Interviewer: The target is a DUF3846 domain-containing protein from Rhodococcus, with the sequence MDEEVLDRGLNLAPHPETQVHPTREDTTMRSLVQVIVIPADPQFPAFKASIEKGDYRAYRKVVGGPFECIDLDDPNVTLFCNEEGKLIGGEFNPRATTLLWTSTPVWRGRDVICGDVVLAGQPDDEGSTTSVPEELITDIFRSETFLVEHKDPEDGEAELVAALHCDYWAALFEAIHLIDARRWEGTVRVVAA

The starting minibinder is VTLIEILKLISEYHKLVKEEGLTPEEAVKKFPKLWKDINESMKEFLKSFKKNGGFRFSFRFRQ

Backbone model:
């Protein structure tokens, strides 16, 4: 027989739509944080996952050890990676490194990311990690057309160039090419069109 | 070996895999030389990057 309603602790409500509680996160819930995992091995796609709020052990499991955090402004995320990944010969993560270099000019050519990576939203006012921005989830998993945006480091003036009909990672790879070709010194991002 | 060169190889690999609807296992078997070139280039890049002293670590959240 199928797993019944009893698994939910609600004996009288056999289907999920009958939860009539005023909030969506009621008595049965734990707060879940939506994250994006970026494997170092390029043959595996990035994927979405949910981690229980405050469950730092889940982050350690994904990154394969104690983690460090890198805050990116655009996209507005915290990047979790193994704090010893570069020292212990962890596998180079080209997708995560590309994201670091497009968003963070001071690290271009100066740092790389090794090992599997988790992206989460930046901490809220209470210091708790939040879900990745929904816009980023759409960009990575659904959008198929992008522009490349460069912001001037002096005045923040934005310039939009290139129209790319590809997935997010291919657009981000082209953005790195443009940084080099144009000698851009400001922040760069890909913008779904 | 540069990051841009590695990214071009990865982009080519992902495009081929997508066009043919391959699983990762099938893709490695079908394009073994391209896959090998990617892996060797990634290892060579990281080795070269370490030699030039380009590593830093951030601890905790930063602005």

Designer: Every structure and binding outcome here is computed, not measured.

Interviewer: What happens with Ile6Gln, Tyr13Leu, Val28Glu and Arg62Asn?

Designer: Computed binding goes down, with no reliable pose. In the parent, Ile6 and Tyr13 on helix 1 and Val28 on helix 2 only graze target Phe92 or Gln43, while Arg62 has no lasting contact. Such light contacts don't explain the loss.

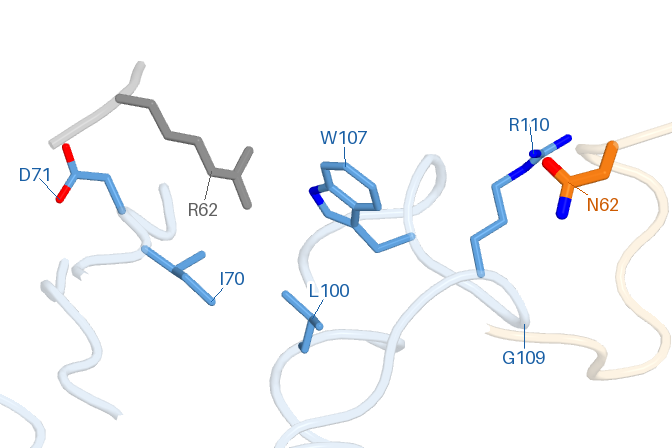
Arg62Asn on the parent's pose near target Trp107 and Arg110, with the old side chain gray, the new orange and target residues blue. In every panel, a dashed line is a polar contact in that particular model; the text follows the consensus of the predictions, so the two can differ.

Interviewer: And Leu7Met, Phe45Pro, Phe61Leu and Arg62Asn?

Designer: Again computed binding goes down, and placement is uncertain. Leu7 normally rests against target Phe173 and Ile176, and Phe45 against target Phe92 and Val112. Proline removes that ring and may disrupt helix 3, though no edit is isolated.

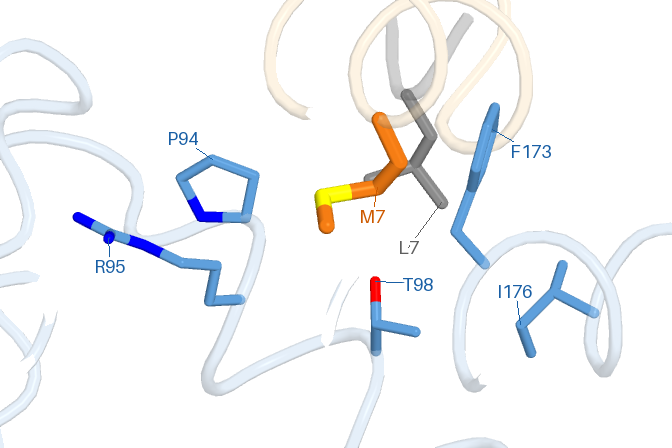
Leu7Met near target Phe173 and Ile176.

Interviewer: Next come Leu3Glu, Glu25Gln, Lys50Trp and Arg56Tyr.

Designer: Computed binding goes down sharply, leaving no dependable pose. The parent's Leu3 lies against target Phe92 and Trp101, probably a poor place for a charge. Tryptophan also lacks the amine with which Lys50 can hydrogen-bond to the backbone of target Lys86.

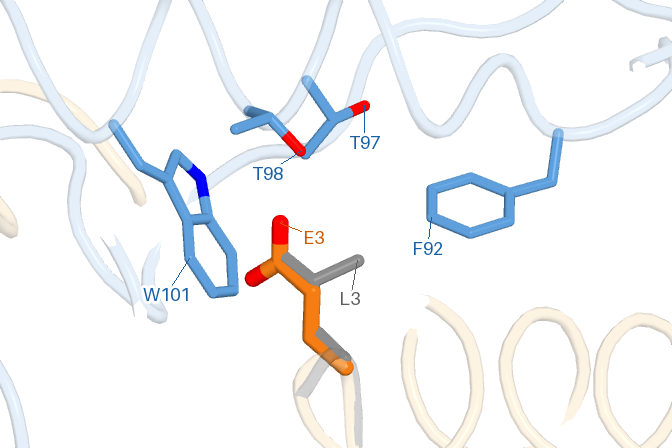
Leu3Glu on the parent's pose, near target Phe92 and Trp101.

Interviewer: What about Arg62Lys alone?

Designer: Computed binding holds about level, so the parent stays. Both side chains are positive, and neither keeps contact with the target from this end of helix 4.

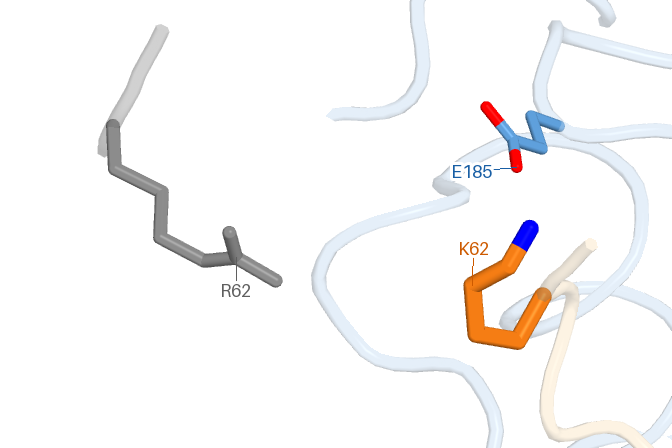
Arg62Lys near target Glu185, with the parent laid onto the new pose.

Interviewer: How do Leu3Glu, Phe49Met, Arg56Glu and Ser58Gly fare?

Designer: They send computed binding far down, with no trustworthy pose. Glutamate again replaces a hydrophobic contact, and helix 3 loses the Phe49 ring that covers the target loop from Gly109 to Val112. Either could contribute.

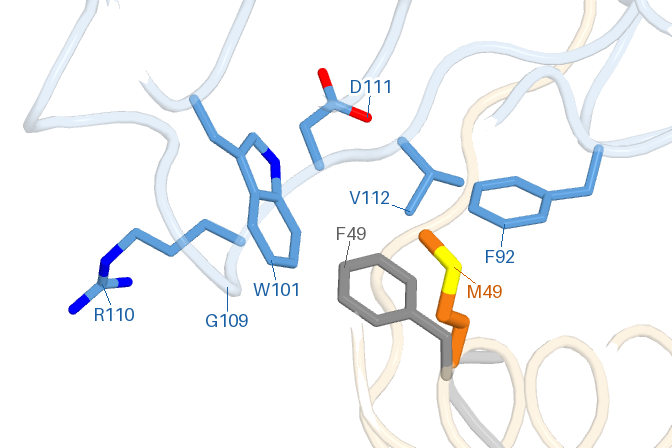
Phe49Met on the parent's pose, beside target Gly109 to Val112.

Interviewer: What do Asn39Tyr and Met42Trp do?

Designer: Computed binding goes down steeply, and the pose is unresolved. On helix 3, Asn39 only brushes target Glu91, but Met42 fits against target Pro42, Phe92 and Pro94. Two bulky rings may crowd a surface that accommodates flexible methionine.

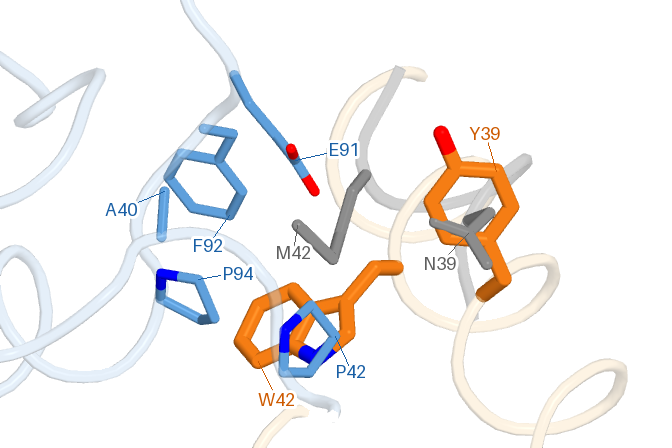
Met42Trp and Asn39Tyr near target Pro42, Glu91, Phe92 and Pro94.

Interviewer: And Glu25Met, Phe49Tyr, Ser58Asp and Arg62Tyr?

Designer: Down goes computed binding, without a convincing pose. Only Phe49 has substantial target contacts in the parent, so its added hydroxyl is a suspect, perhaps fitting poorly against the loop.

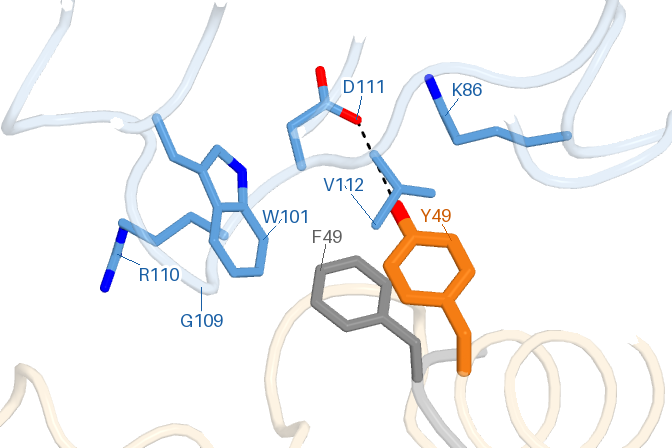
Phe49Tyr beside target Gly109 to Val112.

Interviewer: Suppose Phe49Tyr comes with Val28Ser, Met42Glu and Arg56Val.

Designer: Computed binding goes down here too, with no clear placement. Tyrosine remains suspect, but glutamate also brings a charge to Met42's nonpolar site, so the cause is ambiguous.

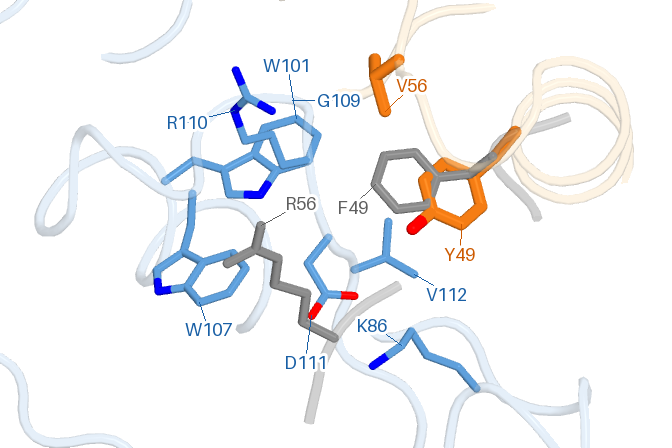
Phe49Tyr and Arg56Val near target Trp107 and Gly109 to Val112.

Interviewer: What follows from Leu7Met, Pro24Leu, Phe49Leu and Phe55Tyr?

Designer: Computed binding goes down a long way, and no pose is credible. Besides altering Leu7 and Phe49, this round replaces Pro24, which sets helix 2 against target Gln43 and Phe44. The replacements are hydrophobic, suggesting that shape matters as well.

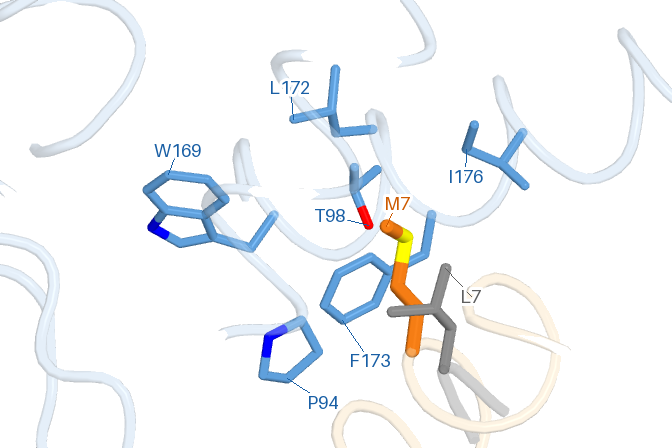
Leu7Met on the parent's pose, near target Phe173 and Ile176.

Interviewer: How about Phe61Met by itself?

Designer: Computed binding is essentially unchanged, and the parent is kept. Phe61 has no stable contact, while methionine reaches target Glu68 and Cys69 in a shifted pose. That extra packing brings no evident benefit.

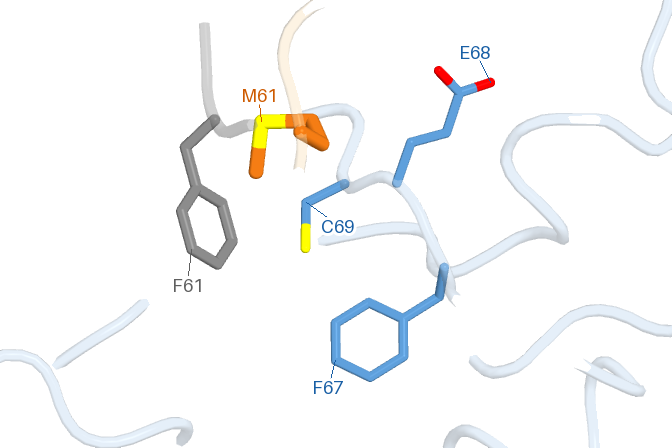
Phe61Met near target Glu68 and Cys69, with the parent laid onto the new pose.

Interviewer: And Trp35Tyr?

Designer: Computed binding goes up, making this the parent. On helix 3, tryptophan lies against target Asp41, Pro42 and Gln43. Tyrosine gives up Pro42 but hydrogen-bonds to Asp41 and Gln43 while still packing against them, which plausibly suits this polar loop better. The pose shifts, bringing binder Val28 against target Gln43 and binder Met42 against target Glu91.

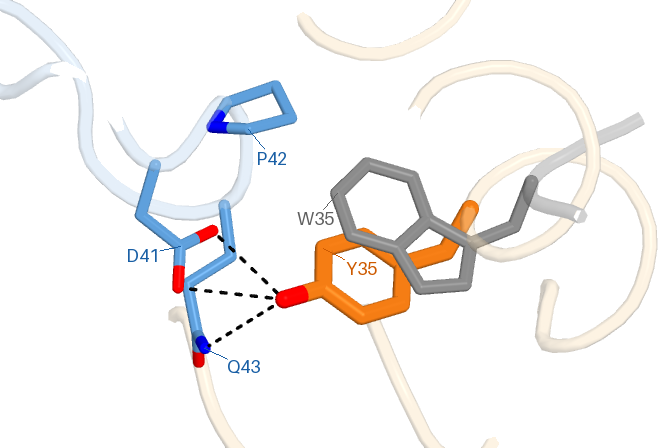
Trp35Tyr beside target Asp41, Pro42 and Gln43.

Interviewer: What about Pro24Gly, Tyr35Phe, Phe45Leu and Arg60His?

Designer: Computed binding goes down heavily, with no secure pose. Phenylalanine lacks Tyr35's hydrogen-bonding hydroxyl, and the packing side chains at 24 and 45 shrink. Those losses probably matter more than Arg60, which only skims target Glu68 and Cys69.

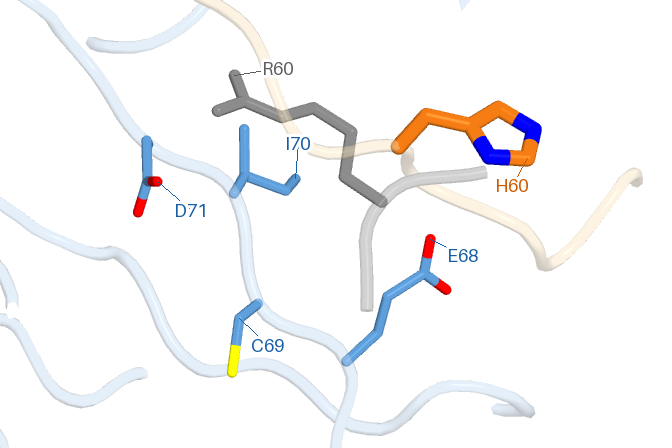
Arg60His near target Glu68 to Asp71.

Interviewer: Then Ile38Lys, Phe45Trp, Lys50Ala and Phe55Asp?

Designer: The binder's computed binding goes far down, in a different pose. Position 38 loses its packing on target Pro42, and positions 50 and 55 largely let go of target Lys86. Trp45 hydrogen-bonds to the backbone of target Gly109 but abandons Phe92 and Val112. One new bond apparently cannot replace so much packing.

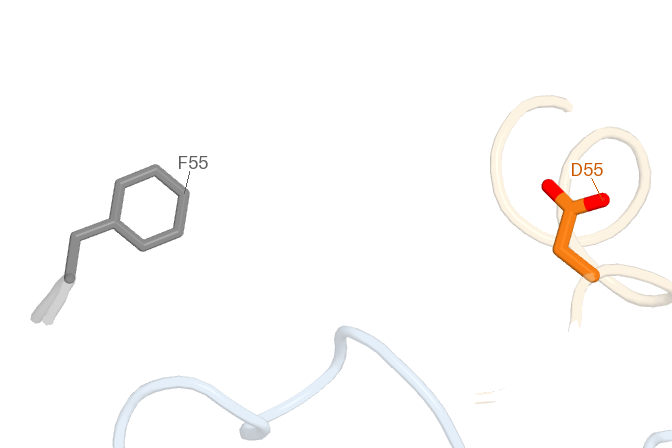
Phe55Asp, with the parent laid onto the new pose and no target residue close enough to draw.

Interviewer: What comes of Leu3Phe and Arg56Leu?

Designer: Computed binding goes up greatly, and both edits enter the parent. Phe3 keeps leucine's contacts with target Phe92 and Trp101 and adds Pro94, Thr97 and Thr98. Binder His14 also gains packing against target Arg95, while position 56 loses its contact with target Asp111. A larger ring filling the hydrophobic site is the likelier cause, though the edits come together.

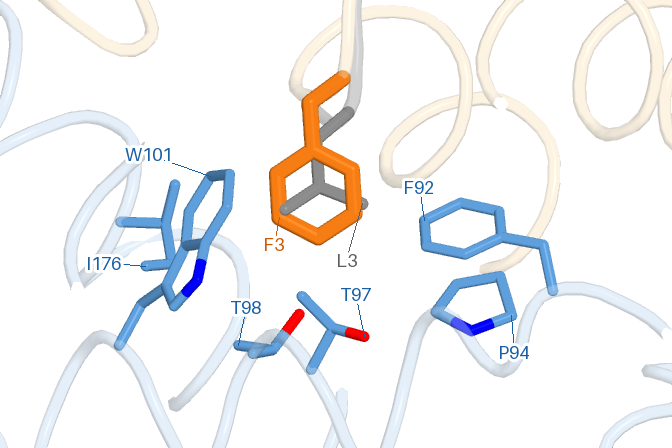
Leu3Phe among target Phe92, Pro94, Thr97, Thr98 and Trp101.

Interviewer: And His14Arg, Asn39Lys, Gly53Asn and Leu56Arg?

Designer: With these, computed binding goes up, and they carry forward. On helix 1, Arg14 trades histidine's hydrogen bond to the target Pro42 backbone for a salt bridge with target Asp167 and packing against Trp169. Lys39 forms salt bridges with target Asp41 and Glu91, where asparagine hardly touched the surface. Asn53 grazes target Gly109, and the restored Arg56 rests against target Arg110.

The pose shifts, and binder Ile38 loses target Pro42. Arg14 and Arg56 also lie near like charges, target Arg95 and Arg110 respectively. The salt bridges may outweigh those costs, but no single edit can take the credit.

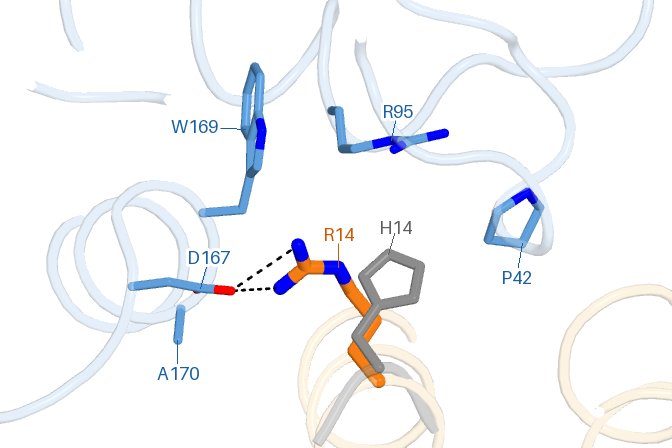
His14Arg near target Arg95, Asp167 and Trp169.

Interviewer: What does Phe61Val do?

Designer: Computed binding hardly moves, so the parent stands. Phenylalanine only brushes target Ile70 and valine has no persistent contact, again suggesting that this position contributes little.

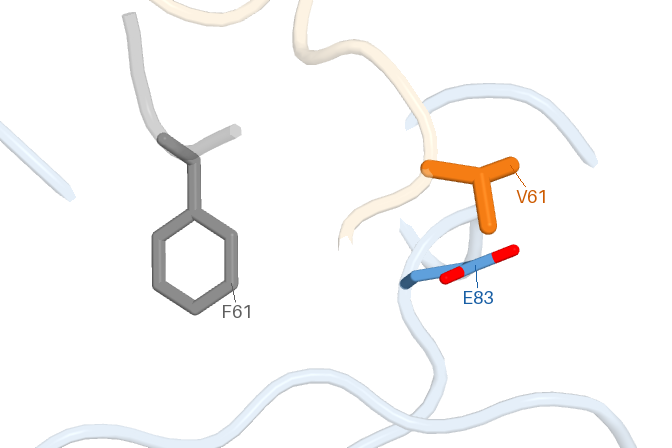
Phe61Val near target Glu83, with the parent laid onto the new pose.

Interviewer: Which design is best overall?

Designer: The one carrying Leu3Phe, His14Arg, Trp35Tyr, Asn39Lys and Gly53Asn. Its computed binding is far above the start's, and its interface is confidently predicted. Its sequence is VTFIEILKLISEYRKLVKEEGLTPEEAVKKFPKLYKDIKESMKEFLKSFKKNNGFRFSFRFRQ

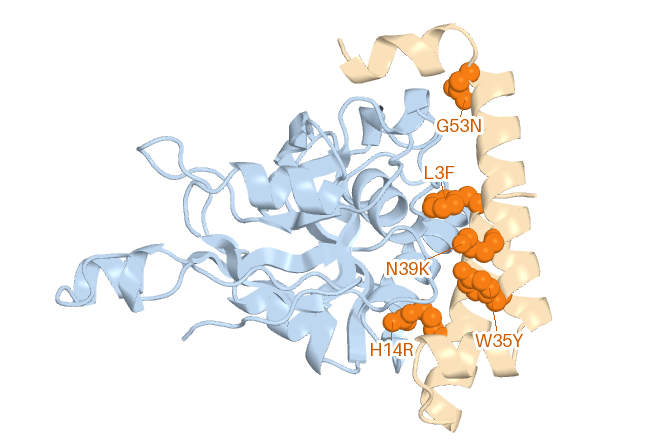
The final complex, with the target pale blue, the binder pale orange and side chains that differ from the start as orange spheres.

Interviewer: What does this target want from a binder?

Designer: The predictions favor a hydrophobic core on helices 1 and 3. Phe3 covers the target's Phe92 and Trp101 patch, aliphatic Leu7 and Ile10 meet target Phe173, and Met42, Phe45 and Leu46 gather around target Phe92. Phe49 covers the target's Gly109 to Val112 loop, and Pro24 meets target Gln43 and Phe44.

Around that core, they favor a hydrogen-bonding tyrosine at 35, the only gain traced to one edit, and positive side chains at 14 and 39, facing target Asp167, Asp41 and Glu91. Positions 61 and 62 tolerate the single edits tried.

They lean against acidic residues at 3 or 42, tryptophan at 42, and replacing Leu7, Pro24, Phe45 or Phe49, although each of those warnings rests on combined edits.